Redesigning a nanobody against antibiotic biosynthesis monooxygenase

Target, antibiotic biosynthesis monooxygenase from Eubacteriales: MITINVLLKVKAEKEQDYLAFLDDMVQKSRQDDGCLFYDHFRNVKHHNEYIIVENWADDESVEKHNQTTHLKTFLEKIPAYLEEEIVLKISRS

Starting nanobody, numbered sequentially like the target: QVQLVESGGGLVQAGGSLRLSCAASGRTSGIAAMGWFRQAPGKEREFVAAIGLYWGLTYYADSVKGRFTISRDNAKNTVYLQMNSLKPEDTAVYYCAASEEERFRSFRPEYFDYWGQGTQVTVSS

Structure prediction before any mutation:
């Protein structure tokens, strides 16, 4: 199992559009083969900070997800919503 | 305990090419990014290139853009630095580094958790 944590700090003025964009990304990613968990959470103390939590069955599933149109669109558009750079962590179990 | 071993350094004439390799071993499961730094005598260690191990995004210092290419193999335990159009100012010890976090624009040495012993690259004029 592969766990991915994606940390995002969102521009306050773009937050509504960001949330709609992320909702679409989450719904599509949950349907990808080998997706065990995919959801988007808000920091209760820092309201413009978010995390995507992802669990994938194996490396093959991650590779397939990385080739999807919805991930490629996410990577292209996400910088415009962010105040700071993405921070990403990986864990394998 | 992650061990990084560089190879491929050497002496080359200006305008030439070299390919560096970095093999990672040990507990590699939590590594999110790998990259290259370099240090010339009397200078601070500077960022050269990095690659993220989830999305495969690549990053380059301005001084090497268009000349150097970072890549990884399918096993994801080895990264490469293809160095083309080499200049005397590229002469340095090149260090492989690995991080448990991928940061997308911040490439400071203190953000990297593991370091190789370095490989010498010398570019003669």
């Amino acid at each position: 199992m592969i766990t991915i944590n994606v940390l995002l700090k969102v521009k306050a003025e773009k937050e509504q559009d960001y949330l709609a964009f992320l909702d679409d990304m989450v719904q599509k990613s949950r349907q990808d083969d080998g997706c065990l968990f995919y959801d988007h959470f808000r920091n209760v103390k820092h309201h413009n900070e978010y995390i995507i939590v992802e669990n994938w069955a194996d490396d093959e599933s991650v590779e397939k997800h990385n080739q999807t149109t919805h991930l490629k669109t996410f990577l292209e558009k996400i910088p415009a919503y962010l105040e700071e750079e993405i921070v990403l962590k990986i864990s394998r179990s | 305990q992650v061990q990084l071993v560089e190879s491929g350094g050497g002496l080359v004439q200006a305008g030439g090419s070299l390919r560096l390799s970095c093999a990672a071993s040990g507990r590699t499961s939590g590594i999110a990014a790998m990259g290259w730094f370099r240090q010339a005598p009397g200078k601070e260690r500077e960022f050269v290139a990095a690659i993220g191990l989830y999305w495969g995004l690549t990053y380059y210092a301005d001084s090497v853009k268009g000349r150097f290419t970072i890549s990884r193999d399918n096993a994801k335990n080895t990264v490469y630095l293809q160095m083309n159009s080499l200049k005397p100012e590229d002469t340095a010890v090149y260090y492989c580094a690995a991080s448990e976090e991928e940061r997308f624009r911040s490439f400071r040495p203190e953000y990297f958790d593991y370091w190789g012993q370095g490989t010498q690259v010398t570019v003669s004029s």

Every structure and every effect on binding described here was predicted by computer, and none was measured.

Mutant 1. In our computational screen, F104W was predicted to strengthen binding. In the nanobody's CDR3 loop, F104 had rested against the target's I86 and made a backbone hydrogen bond to its E85. Tryptophan kept both contacts and also reached target L75, I78 and P79, so the larger ring probably helped by covering more hydrophobic surface. Elsewhere, the binder's R103 and K76 gained salt bridges to target E85 and D59, respectively, although K76 also approached the like-charged target R92. This mutant became the parent.

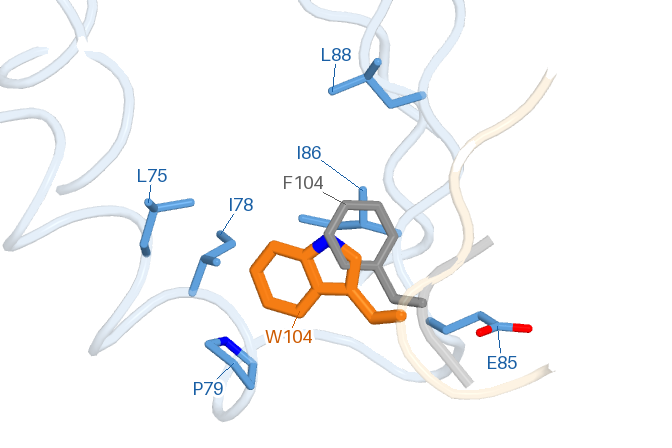
F104W with target L75, I78, P79, E85, I86 and L88; the old side chain is gray, the new one orange and the target's residues blue. Dashes in these pictures mark polar contacts in a single prediction; only those that persist from model to model count as bonds in the text.

Mutant 2. R103W with W104R was likely a major setback, going by the prediction. The parent's R103 had lain against target V87 and paired with E85, while W104 covered the hydrophobic patch. The swap may have put each kind of side chain in the wrong surroundings, but the mutant had no reliable binding pose in which to check. Both replacements were dropped.

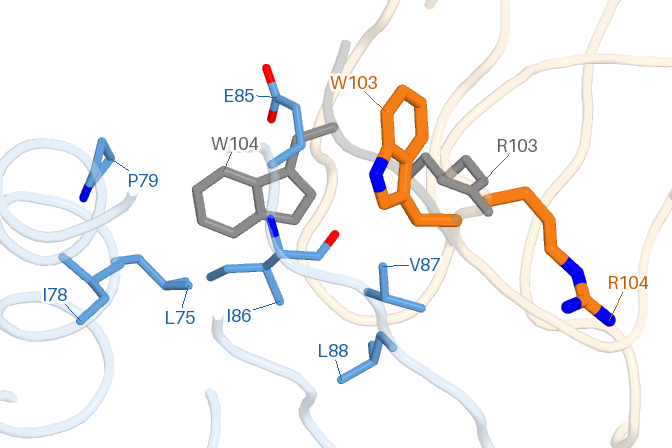
R103W and W104R with target L75, I78, P79, E85, I86, V87 and L88.

Mutant 3. Predicted binding after L53Y and Y54F, both in CDR2, was sharply reduced. Binder Y54 had hydrogen-bonded to target E54 and W56. Phenylalanine, lacking the hydroxyl, lost those bonds while staying against target I4, V62, L88 and I90. L53 had only grazed the target, and tyrosine there found no stable contact. Leaving the target's polar groups without their partner may have been costly, though the two replacements could not be separated. The parent was kept.

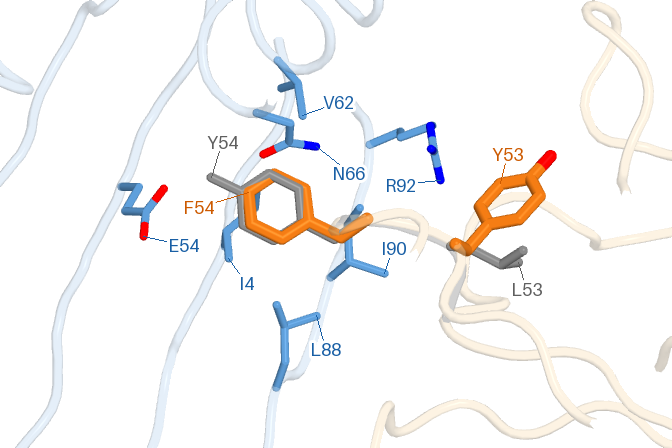
Y54F and L53Y with target I4, E54, V62, N66, L88, I90 and R92.

Mutant 4. The screen predicted that S29D with A32H, in CDR1, would greatly weaken binding. S29 had made a backbone-to-backbone hydrogen bond with target R92, and A32 had touched target I90. Aspartate might seem a natural partner for that arginine, while histidine needs much more room than alanine. No dependable pose emerged, so crowding remained only a guess, and neither replacement was kept.

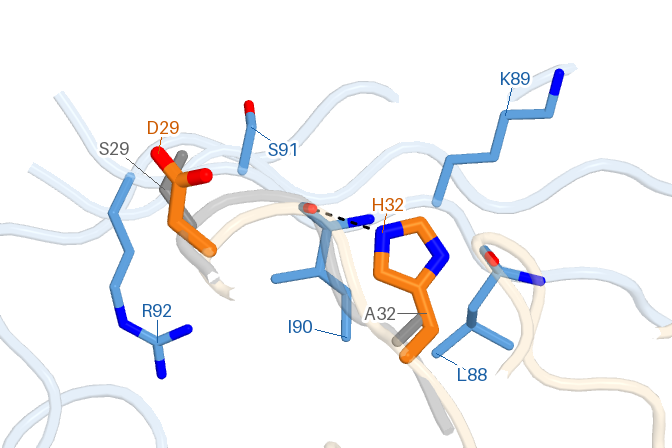
A32H and S29D with target L88, K89, I90, S91 and R92.

Mutant 5. Y54I with W104L was likely an improvement, according to the model. Isoleucine gave up the tyrosine's hydrogen bonds to target E54 and W56 and its contact with V62. It sat against target I4, L88, K89 and I90 and kept the backbone hydrogen bond to N66. Leucine at 104 held on to target E85 and I86 but no longer reached L75, I78 or P79. A compact, branched side chain may have suited position 54, but the contacts did not clearly explain the gain, and neither replacement could be credited alone. Both went into the new parent.

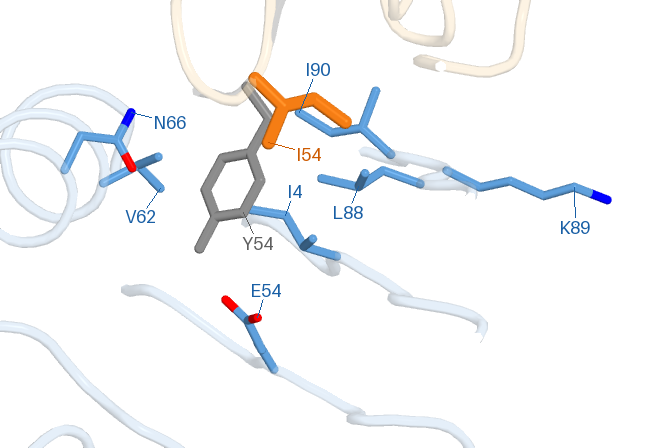
Y54I with target I4, E54, V62, N66, L88, K89 and I90.

Mutant 6. Modelled binding fell steeply after E102Q and L104F in CDR3. Glutamine preserved E102's packing and backbone-to-backbone hydrogen bond with target L88, and phenylalanine added a contact with that same residue. Elsewhere, binder I54 lost touch with target K89, and R103 lost its salt bridge to target E85. These modest shifts hardly accounted for so large a drop. The parent stayed.

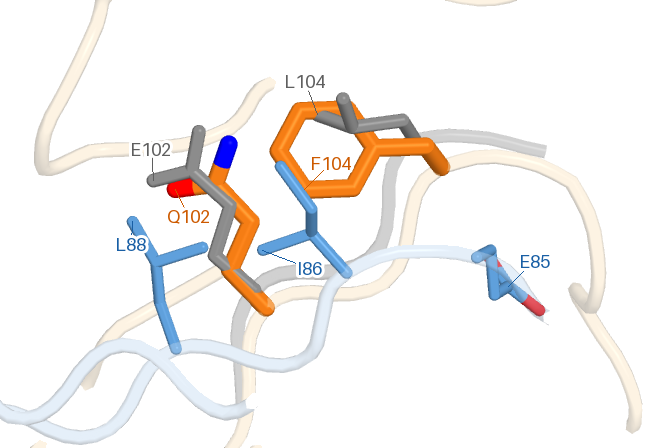
L104F and E102Q with target E85, I86 and L88.

Mutant 7. In the screen, E101G with E102I was predicted to weaken binding severely. The parent's two glutamates had lain along a target strand, with E101 touching V87 and forming a salt bridge to K89, and E102 bonding to the backbone of L88. Glycine removed a charged side chain and may have loosened the loop, but no convincing pose was found to confirm this. The pair was discarded.

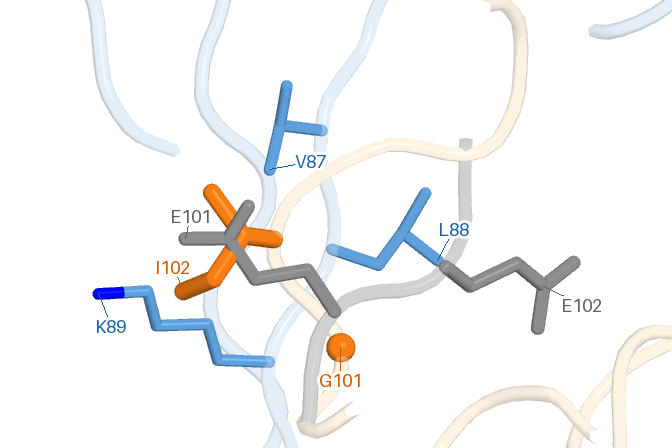
E102I and E101G, laid onto the parent's pose, with target V87, L88 and K89.

Mutant 8. I54L with E100P was likely a large step backward in predicted binding. Leucine kept most of the isoleucine's contacts but missed target K89. Proline at 100, like the glutamate before it, only skimmed the target. Binder A32 regained target I90, while R103 lost its salt bridge. The different branching of leucine or the stiffness of proline in CDR3 could have been responsible, and neither was carried forward.

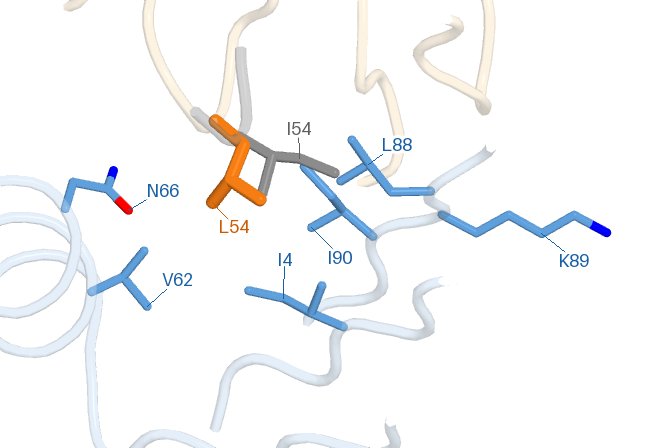
I54L with target I4, V62, N66, L88, K89 and I90.

Mutant 9. After I54W alone, predicted binding was much reduced. Tryptophan reached target I2 and V62 in addition to I4, L88 and I90, but lost K89, and the neighboring binder residue W55 came away from target F74. The bulky ring may have disturbed the seating of CDR2, so that touching more of the target brought no benefit. Isoleucine stayed.

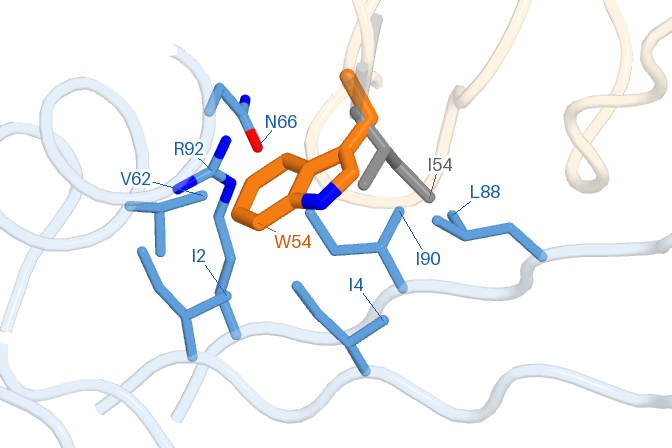
I54W with target I2, I4, V62, N66, L88, I90 and R92.

Mutant 10. Our screen predicted weaker binding for E101L with S106H, both in CDR3. Leucine still lay against target V87 and K89 but could not form the glutamate's salt bridge to the lysine. Histidine kept the serine's hydrogen bonding to target E85 and added some packing there. The lost charge pair was the more obvious suspect, although it was not tested alone. The parent was unchanged.

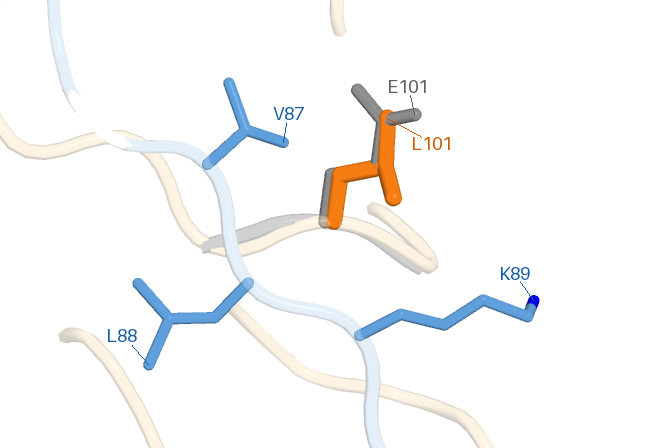
E101L with target V87, L88 and K89.

Mutant 11. R105Y, in CDR3, was likely a wash, by the model's estimate. Arginine and tyrosine each lay against target E85 and hydrogen-bonded to it through the binder's backbone. Since that bond needs no particular side chain, the positive charge apparently mattered little here, even beside a glutamate. R105 was retained.

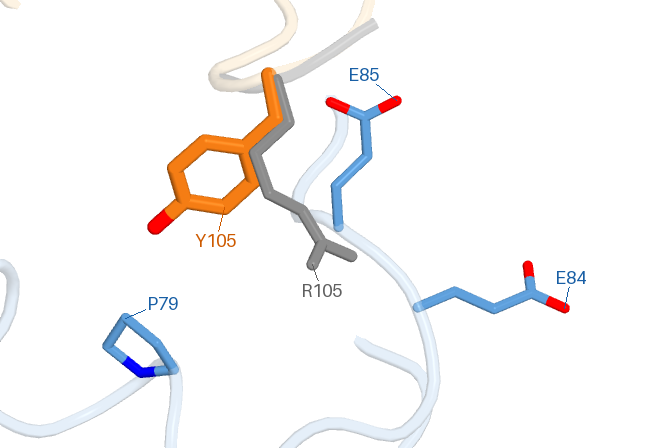
R105Y with target P79, E84 and E85.

Mutant 12. Computed binding after I54S and L104K was far weaker. Serine kept contact with target I90 but lost I4, L88 and K89, and lysine lost the leucine's contact with target I86. The backbone hydrogen bonds survived at both positions, which suggested that they could not make up for the missing hydrophobic packing. The binder's R72 also came near target R92, another positive charge. Both replacements were set aside.

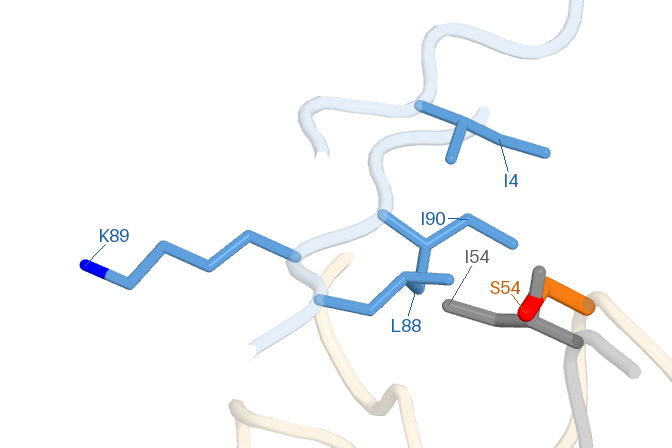
I54S with target I4, L88, K89 and I90.

Mutant 13. In the computational screen, I54L with E102I was predicted to weaken binding considerably. The parent's I54 and E102 had both touched target L88, one from CDR2 and the other from CDR3. The mutant settled into no trustworthy pose, leaving no new contacts to interpret. Each replacement had already appeared in another unfavorable pair, which cast doubt on both without isolating either. The parent stood.

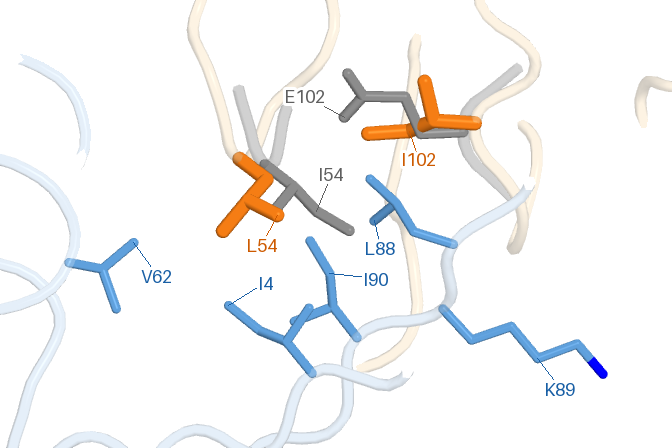
I54L and E102I with target I4, V62, L88, K89 and I90.

Mutant 14. R103S was likely a serious setback in modelled binding. Arginine had stretched across target E85 and V87 and formed a salt bridge with the glutamate. Serine hydrogen-bonded to E85 and the backbone of target I86, but lost the packing and the charge pair. Binder L104 also lost its backbone bond to E85, and I54 pulled away from target I4 and K89. The long side chain seemed to support the interface beyond its own position, and it was kept.

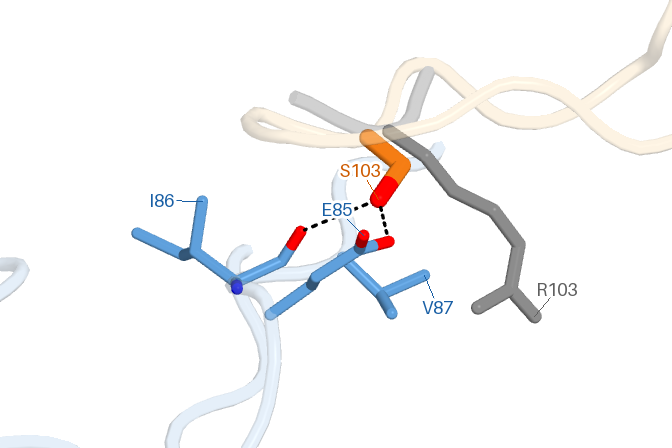
R103S with target E85, I86 and V87.

Mutant 15. Predicted binding after R103L was greatly reduced. Leucine touched target E85 but neither reached V87 nor made a salt bridge. Binder L104 again lost its backbone bond to E85, while E102 and S29 stopped packing against target L88 and R92, respectively. With serine, leucine and the earlier paired tryptophan all faring poorly, the position appeared to favor arginine's combination of reach and charge. R103 remained.

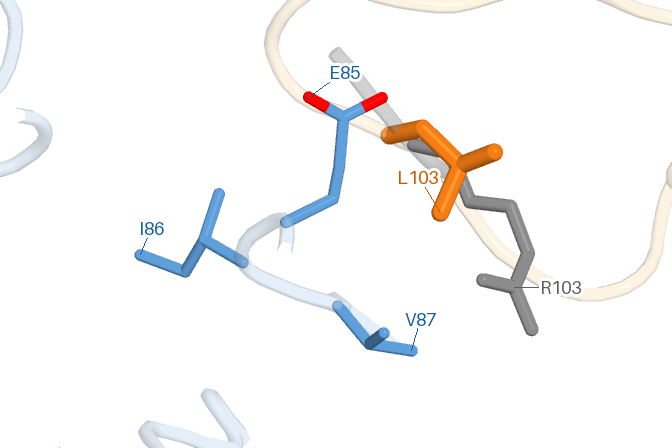
R103L with target E85, I86 and V87.

Mutant 16. The screen predicted that L57F in CDR2, together with E102S, would weaken binding. Phenylalanine turned a glancing contact with target L75 into proper packing. Serine kept the backbone bond to target L88 but no longer packed against it. Binder I54 and W55 lost target K89 and F74, respectively, and the R103 salt bridge disappeared. These losses may have outweighed the new contact, and the pair was not adopted.

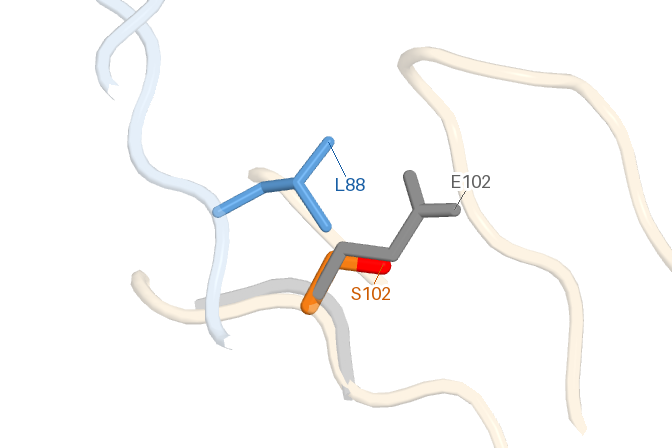
E102S with target L88.

Mutant 17. W55I with E100W was likely an improvement, as modelled. In CDR2, W55 had touched target V6, L71, F74, L75, I86 and L88, whereas isoleucine kept only L88. Tryptophan at 100 merely brushed target L88 and K89, as glutamate had, and the R103 salt bridge was lost. The contacts did not explain the gain. The new residues may have helped the loops sit together, but their separate effects were unknown. This mutant became the parent.

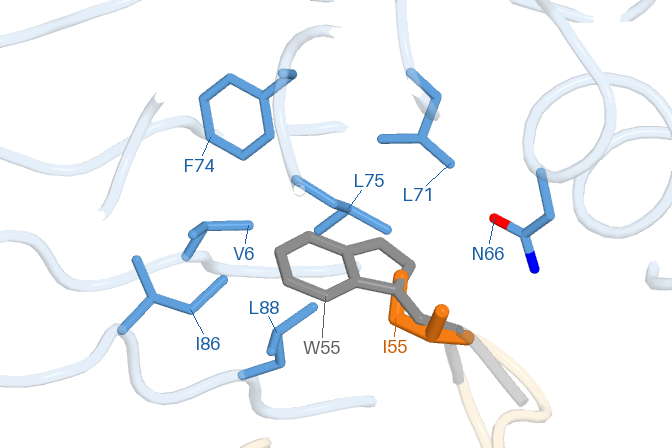
W55I with target V6, N66, L71, F74, L75, I86 and L88.

Mutant 18. Predicted binding after G30S, in CDR1, was essentially unchanged. Glycine had scarcely met target I90, and serine added a hydrogen bond to that residue's backbone. Such a bond may do little more than replace one with water, which could explain the lack of benefit. Glycine was kept.

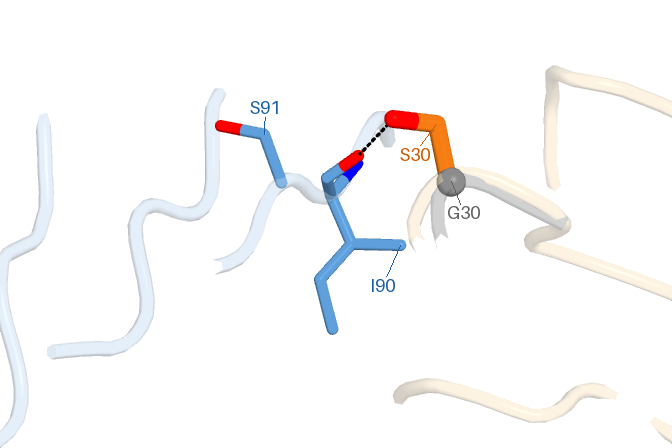
G30S with target I90 and S91.

The best design was mutant 17, carrying Y54I, W55I, E100W and F104L relative to the start. It had a confidently modelled interface and was predicted to bind far better than the starting nanobody.

Final sequence: QVQLVESGGGLVQAGGSLRLSCAASGRTSGIAAMGWFRQAPGKEREFVAAIGLIIGLTYYADSVKGRFTISRDNAKNTVYLQMNSLKPEDTAVYYCAASWEERLRSFRPEYFDYWGQGTQVTVSS

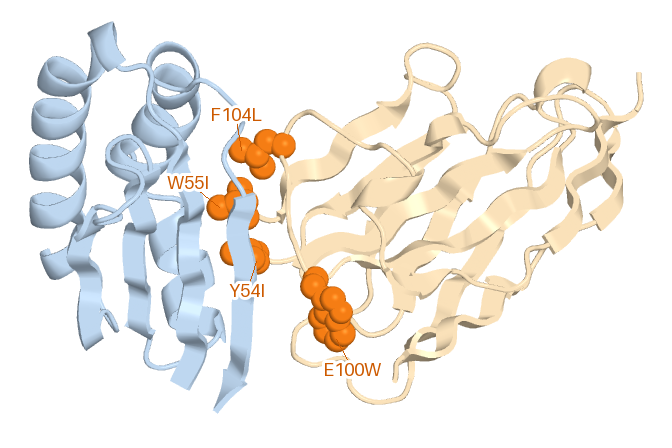
The final complex, with the target in pale blue, the binder in pale orange and the side chains that differ from the start as orange spheres.

The predictions favored a binder that followed the target's stretch from E85 to R92. In CDR3, that meant glutamate at 101 to pair with target K89, glutamate at 102 lying against L88 with their backbones bonded, and arginine at 103 across E85 and V87. The arginine's salt bridge was absent from the final design, so its reach may have mattered as much as its charge. Binder positions 104 to 106 held target E85 through backbone hydrogen bonds. Position 104 did best with a hydrophobic side chain against target I86, leucine in the final design, while 105 tolerated tyrosine.

In CDR2, the predictions favored isoleucine at 54 against target I4, L88, K89 and I90, and isoleucine at 55 against L88, the latter tested only alongside W100. In CDR1, S29 supplied a backbone bond to target R92. The clearest things to avoid were tryptophan in place of I54 and serine or leucine in place of R103. Mutants that removed the charge at 101 or 102, or put a positive charge at 104, also fared poorly, though always with a second replacement. Extra contacts alone were an unreliable guide to better predicted binding.